# Side-chain replacements in a minibinder against RecX

The target was regulatory protein RecX from unclassified Bacteroidota.

Target sequence: MQSDHQYLYEKARQYCDYQERSIKEVKDKLNSWLARPEVIEQVIVQLEKENYLDEDRFVRAYALGKLRVNKWGRNKILMGLRQKGVPELIIQIGLQEIEGEGYVQVLKEVLSGKRINESDPFKKKAKLANYAIQKGFQPALVWEILRTGDE

Starting binder sequence: KRIDADSEEAGAAIFMILALLDFAEQDDDDDDDDDDDFLSPDEFIEFLREFIDEFAPKSGLTPEEFELLRSAFDEVARRLRAREARRRRRRRR

Here is the predicted structure of the unmutated complex.
């Protein structure tokens, strides 16, 4: 009984040490190891006290990684974080950290890197906008960039 | 600083609707897509609904113009749902 708690804690700690995790991810993993609900609660509290689990840190790592590597816009990152069970307030705070010149620069790179076979300049911009919106970039921002791009 | 703000807002709405209609009309069932990097059709529709609701109060659109925007949204949503249904049938095979 006590050894089971210690064993589960140590496995959960290694799981968190390997990569930042959401609280939901850790709970789901503990459930897959057949941990009882009170043990799950205790392990989560201990992981947080020992700084192996921090959902604000998870959100920052997730958002920056998805933006930089996968070129996801804010809305795609938001949906991913919701799927990870992160509370909305924590999501909104973390998304504020990635918004700015670096974010806009990624959008510009996404738009410039996408090849569209279309001769009509307006139709080409519409297809580029469609692509960027599907990657999660906000429609108003995409329009602003495409409207003022390439003088 | 003020440029023709009403014209720009109307232009943005029309441009966005045309981009979304282009998406709804595309048939890319033959293309190899990385679906993990894109919003699902249902997510796309949800996000667009939120945008329209936030856009309408700021737009200066008349009630008649807003109804046209809503009608365009409904058509885009219908086409995206139809495309998703076709994709789900193909993936089950």
């Amino acid at each position: 009984m006590q050894s089971d708690h210690q064993y589960l804690y140590e496995k959960a700690r290694q799981y968190c040490d390997y990569q930042e995790r959401s609280i939901k991810e850790v709970k789901d993993k503990l459930n897959s190891w057949l941990a009882r609900p009170e043990v799950i609660e205790q392990v989560i509290v201990q992981l947080e006290k020992e700084n192996y689990l921090d959902e604000d840190r998870f959100v920052r790592a997730y958002a920056l990684g998805k933006l930089r590597v996968n070129k996801w816009g804010r809305n795609k990152i938001l949906m991913g974080l919701r799927q990870k069970g992160v509370p909305e307030l924590i999501i909104q705070i973390g998304l504020q950290e990635i918004e700015g010149e670096g974010y806009v620069q990624v959008l510009k790179e996404v738009l410039s890197g996408k090849r569209i076979n279309e001769s009509d300049p307006f139709k080409k911009k519409a297809k580029l906008a469609n692509y960027a919106i599907q990657k999660g970039f906000q429609p108003a921002l995409v329009w602003e960039i495409l409207r003022t791009g390439d003088e | 600083k003020r440029i023709d703000a009403d014209s720009e807002e109307a232009g943005a709405a029309i441009f966005m609707i045309l981009a979304l209609l282009d998406f709804a009309e595309q048939d890319d069932d033959d293309d190899d897509d990385d679906d993990d990097d894109f919003l699902s059709p249902d997510e796309f529709i949800e996000f667009l609904r939120e945008f329209i609701d936030e856009f309408a109060p700021k737009s200066g659109l008349t009630p008649e113009e807003f109804e046209l925007l809503r009608s365009a949204f409904d058509e885009v949503a219908r086409r995206l749902r139809a495309r998703e249904a076709r994709r789900r049938r193909r993936r089950r095979r």

All structures and binding outcomes described here were computed, with no experimental measurement behind them.

## Helix 1 and the loop

The first mutant carried M16L, at a helix 1 position where the binder's methionine rested against target P139. The replacement left an about equally good predicted binder, so the starting design remained the baseline, the best design so far. Leucine made no lasting target contact, which suggested that the methionine contact contributed little.

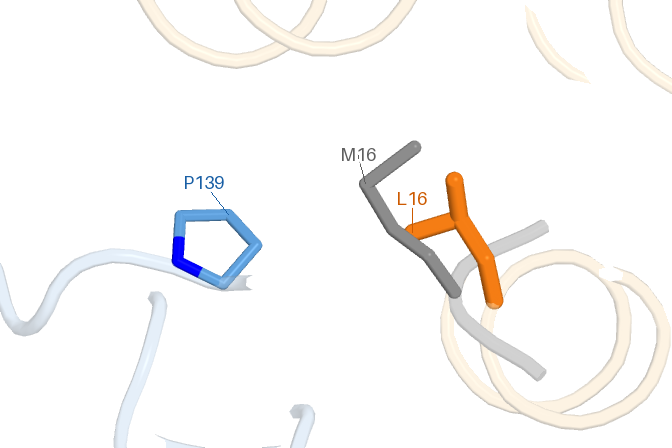
M16L beside target P139, with the old side chain in gray, the new one in orange and the target in blue. The close-ups each come from a single predicted structure, whose polar contacts are dashed; the text goes by what most predictions agree on, which may be fewer bonds.

Q26N shortened a helix 1 side chain that only grazed target N130. The modelled interaction was essentially unaffected, and the baseline stood. Asparagine kept the amide group but had no persistent partner, so little seemed to depend on this marginal contact.

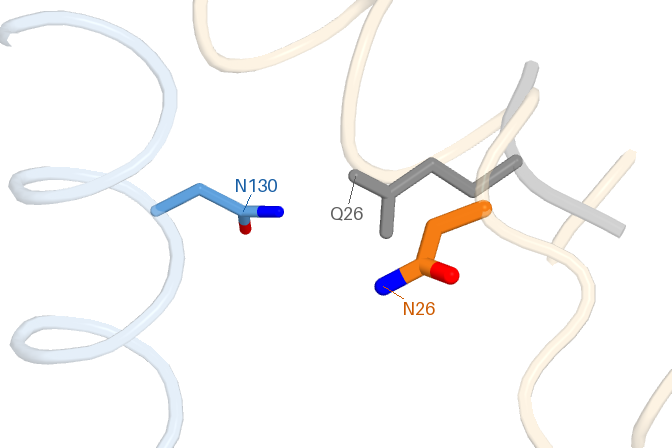
Q26N with target N130.

G11V/L39M/F51L altered three parts of the binder. G11 in helix 1 brushed target W143, and F51 in helix 2 lay against P139. Loop residue L39 contacted target K76 and G136 and formed a backbone-to-backbone hydrogen bond with Q134. This mutant was predicted to fall far short of the baseline and was dropped. It could not be placed reliably on the target, so neither contacts nor any single replacement could be blamed.

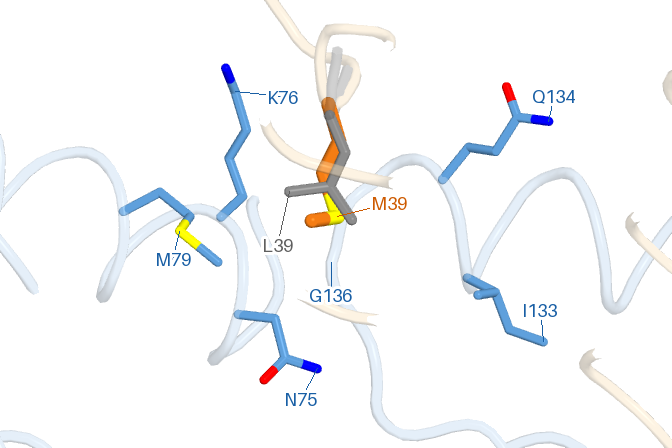
L39M with target N75, K76, M79, I133, Q134 and G136.

F38L removed an aromatic ring from the loop, where F38 contacted target Y131, Q134 and K135 and made a backbone hydrogen bond to K76. Adding it was expected to make little difference to binding, and it was not retained. Leucine lost Y131 but kept the other partners. Nearby, binder L39 gained packing against Q134, while F15 lost target F122. The ring appeared dispensable, perhaps because a backbone bond does not require a particular side chain.

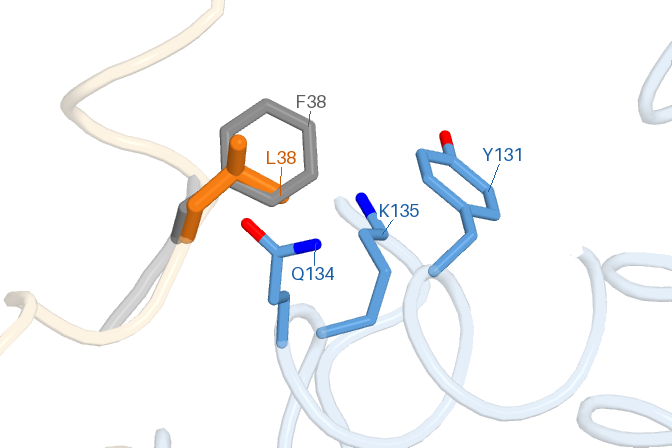
F38L with target Y131, Q134 and K135.

M16I/L39Q/F47L replaced binder M16, which touched target P139, L39, which lay against K76 and G136, and helix 2 residue F47, which met N75 and P139. Against the baseline, predicted binding was worse, and the set was discarded. No reliable bound arrangement emerged. A polar glutamine may have suited the leucine's packing site poorly, but its effect could not be separated from those of the other replacements.

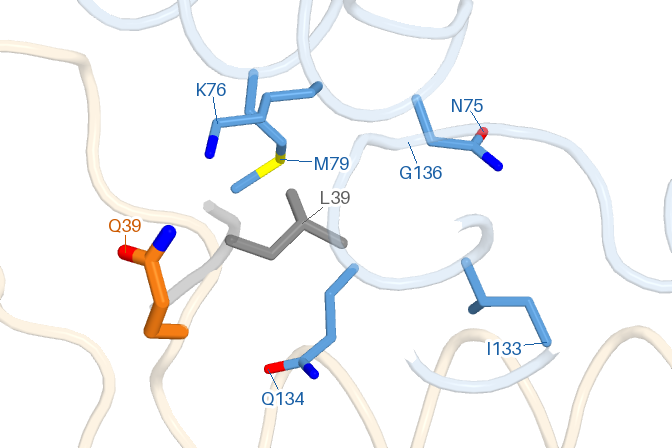
L39Q with target N75, K76, M79, I133, Q134 and G136.

## The target helix from F122 to Q134

L18H put a more polar ring in place of a helix 1 leucine that leaned on target F122. Introducing it left the computed affinity about the same, and the baseline was kept. Histidine also lay against F122, suggesting that either side chain could cover this aromatic surface.

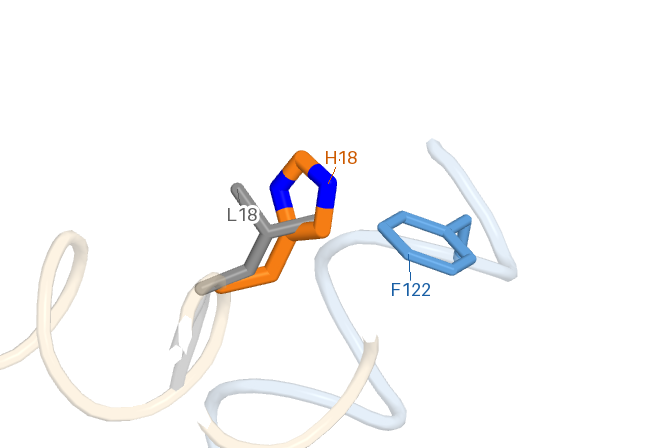
L18H with target F122.

F23A cut a helix 1 phenylalanine, which contacted target N130 and Q134, down to a methyl side chain. It produced a stronger predicted binder and became the baseline. The binder shifted, with A23 settling against target A126 and K127. Binder A19 gained F122, and L20 gained A129 and N130, while F15 left K125 and W143 and M16 left P139. The bulky ring had probably kept this part of helix 1 from seating closely against the target helix.

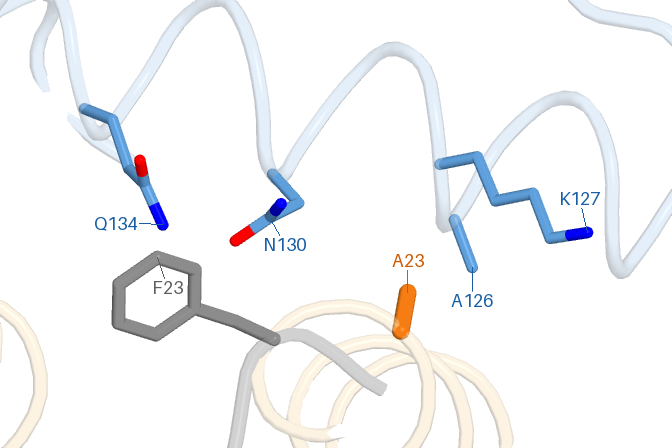
F23A with target A126, K127, N130 and Q134.

## The loop and helix 2

D34P placed a proline in the binder's acidic loop, at a position with no stable target contact. The predicted interaction was about the same as for the F23A baseline, and the replacement was not kept. Proline found no partner either, so neither the lost charge nor the stiffer backbone appeared to matter there.

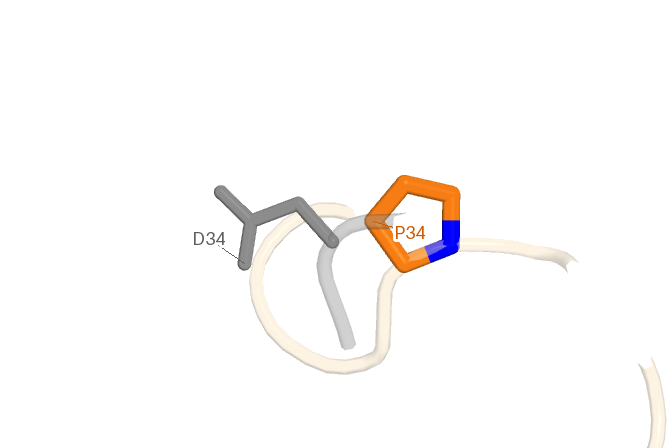
D34P, with no target residue near enough to be drawn.

E9V/F38L/F44N combined a change at binder E9, which had no regular partner, with the removal of two rings. F38 lay against target Y131, Q134 and K135, and F44 in helix 2 against I133 and Q134. The mutant underperformed the baseline in predicted binding and was set aside.

V9 stayed out of contact, L38 again lost Y131, and N44 only skimmed target N130, I133 and Q134. Binder D37 gained a salt bridge to K135 and L39 reached N75, but L20 lost I133 and A23 lost K127. Since F38L had been tolerated earlier, reduced hydrophobic cover of I133 was a plausible cause, although F44N was never tried alone.

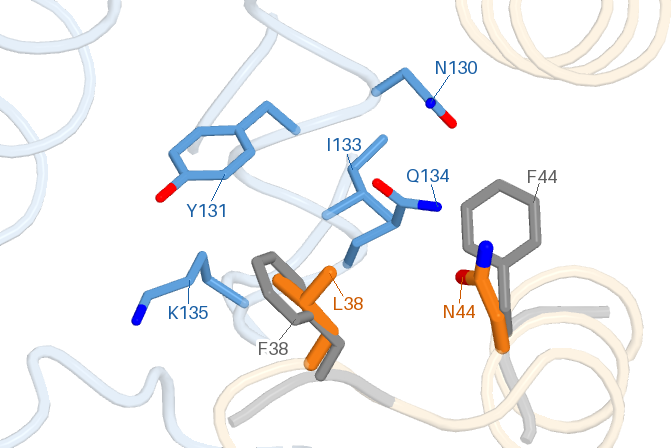
F38L and F44N with target N130, Y131, I133, Q134 and K135.

F51W enlarged the helix 2 ring that rested on target P139 and A140. Adding it was expected to make binding much weaker, so the baseline stood. Tryptophan kept P139 but lost A140, and the binder moved. Binder F15 and M16 regained W143 and P139, respectively, and E43 formed a salt bridge with K76. However, A19 lost target F122, L20 lost A129 and F47 lost L78. In this sequence, the larger ring seemed to undo part of the seating gained with F23A.

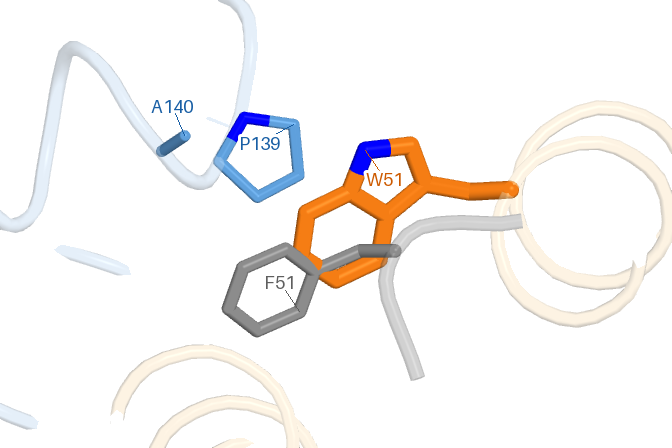
F51W with target P139 and A140.

## Helix 1 near target F122

F15R exchanged a helix 1 phenylalanine, by then resting only on target F122, for a long, positively charged side chain. Compared with the baseline, computed binding was better, and F23A/F15R became the new baseline. Arginine only grazed F122, so the contacts did not explain the gain. A charged group may simply have suited a partly exposed site on this acidic binder.

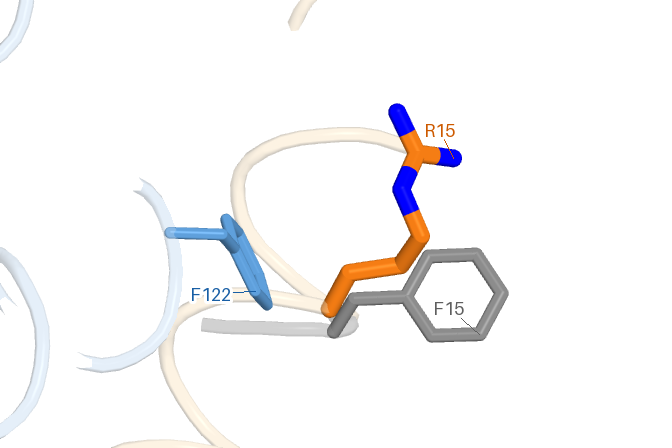
F15R with target F122.

## Helix 2 near target M79

E43R reversed the charge of a helix 2 residue lying against target M79. Introducing it decreased the predicted affinity, and glutamate was retained. Arginine still contacted M79, so packing offered no explanation. One possibility was that a positive charge was unfavorable near target K76.

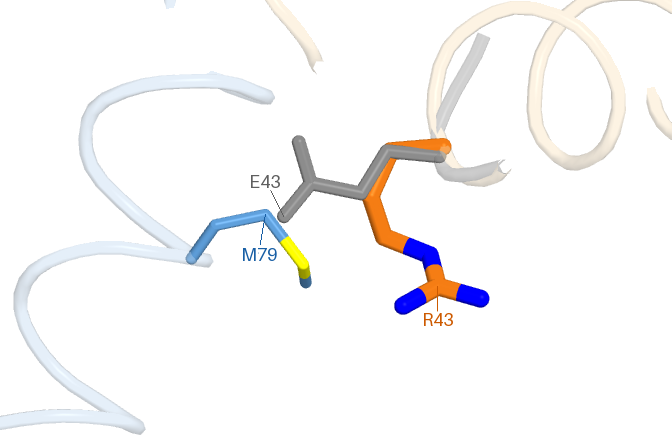
E43R with target M79.

F47L, now tried alone, removed a binder ring that contacted target N75, L78 and M79. It left a weaker predicted binder and was rejected. Leucine kept N75 but traded L78 and M79 for I133 and P139. The larger, flat phenylalanine probably covered the hydrophobic L78 and M79 surface in a way that leucine could not.

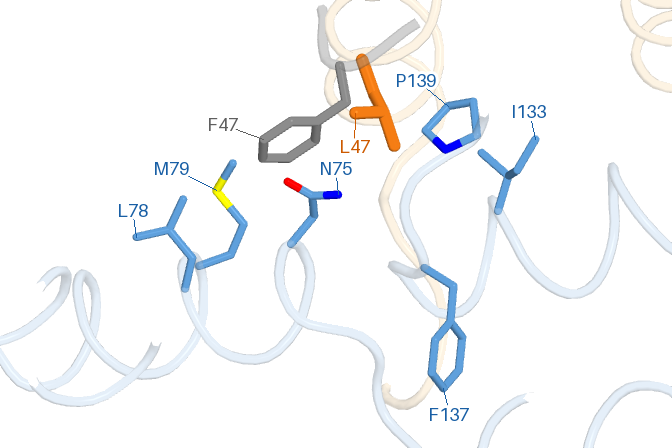
F47L with target N75, L78, M79, I133, F137 and P139.

## The surface around target I133 and W143

L20Y put a large aromatic side chain where the helix 1 leucine contacted target A129, N130 and I133. The modelled interaction suffered greatly, and the baseline was unchanged. Tyrosine kept A129 and I133 and reached A126, but lost N130. The hydrogen bond from binder D27 to N130 also disappeared. The ring was probably too bulky for this closely seated part of the helix.

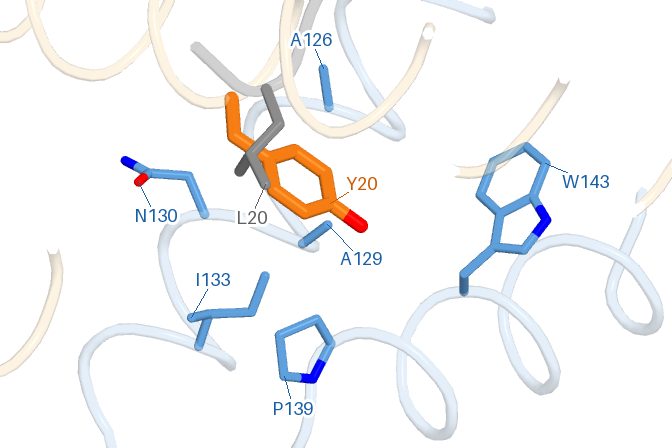
L20Y with target A126, A129, N130, I133, P139 and W143.

L20T/F38T/F51W changed the same leucine together with binder F38, which lay against target Y131, Q134 and K135, and F51, which rested on P139 and A140. This mutant outperformed the baseline in predicted binding, and all three replacements were carried forward.

T20 formed a hydrogen bond to target W143, while T38 kept the backbone bond to K76 and the contact with Q134. W51 lay against P139 and W143, and binder L48 gained I133. No replacement could be credited individually. Because F51W alone had been strongly unfavorable on an earlier baseline, its effect appeared to depend on context. The smaller residue at position 20 may have made room for tryptophan beside W143.

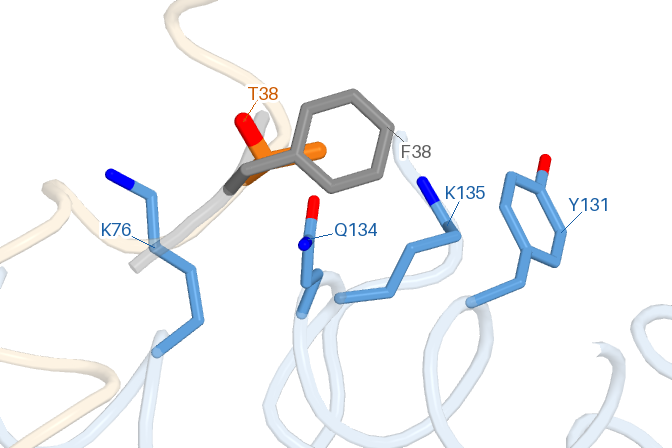
F38T with target K76, Y131, Q134 and K135.

## The interface as a whole

The best design carried F15R/L20T/F23A/F38T/F51W. It was predicted to bind far better than the starting design, and its interface was modelled with confidence.

Final binder sequence: KRIDADSEEAGAAIRMILATLDAAEQDDDDDDDDDDDTLSPDEFIEFLREWIDEFAPKSGLTPEEFELLRSAFDEVARRLRAREARRRRRRRR

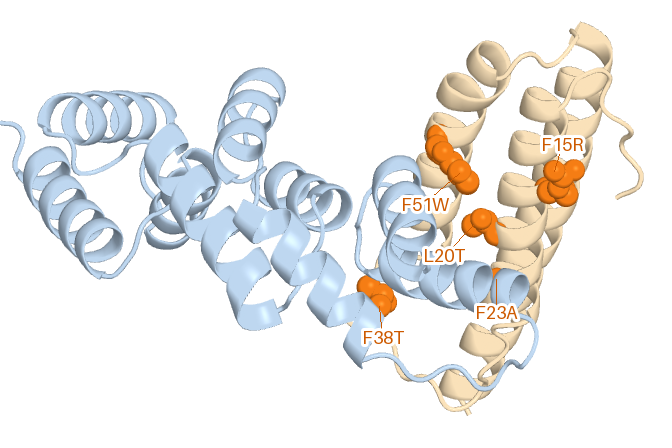
The whole final complex, with the target in pale blue, the binder in pale orange and the side chains that differ from the start as orange spheres.

On binder helix 1, the predictions favored small side chains facing the target: A19 against F122, A23 against A126 and K127, and, within the combined mutant, T20 bonded to W143. Arginine was preferred to phenylalanine at position 15. In the loop, the modelled interface used backbone hydrogen bonds from binder positions 36 and 38 to target K76 and from L39 to Q134, along with bonds from D27 to N130 and Q134 and from D37 to N70 and W72. Position 38 did not need a ring. Leucine remained the safer choice at 39, although it was only replaced in combinations.

On helix 2, the predictions favored hydrophobic cover: F47 over target L78 and M79, F44 and L48 over I133, and an aromatic residue at 51 over P139. They argued against bulky rings at 20 and 23, arginine at 43, leucine at 47 and, less certainly, a polar residue at 44. Tryptophan at 51 was favored only when it arrived together with T20 and T38.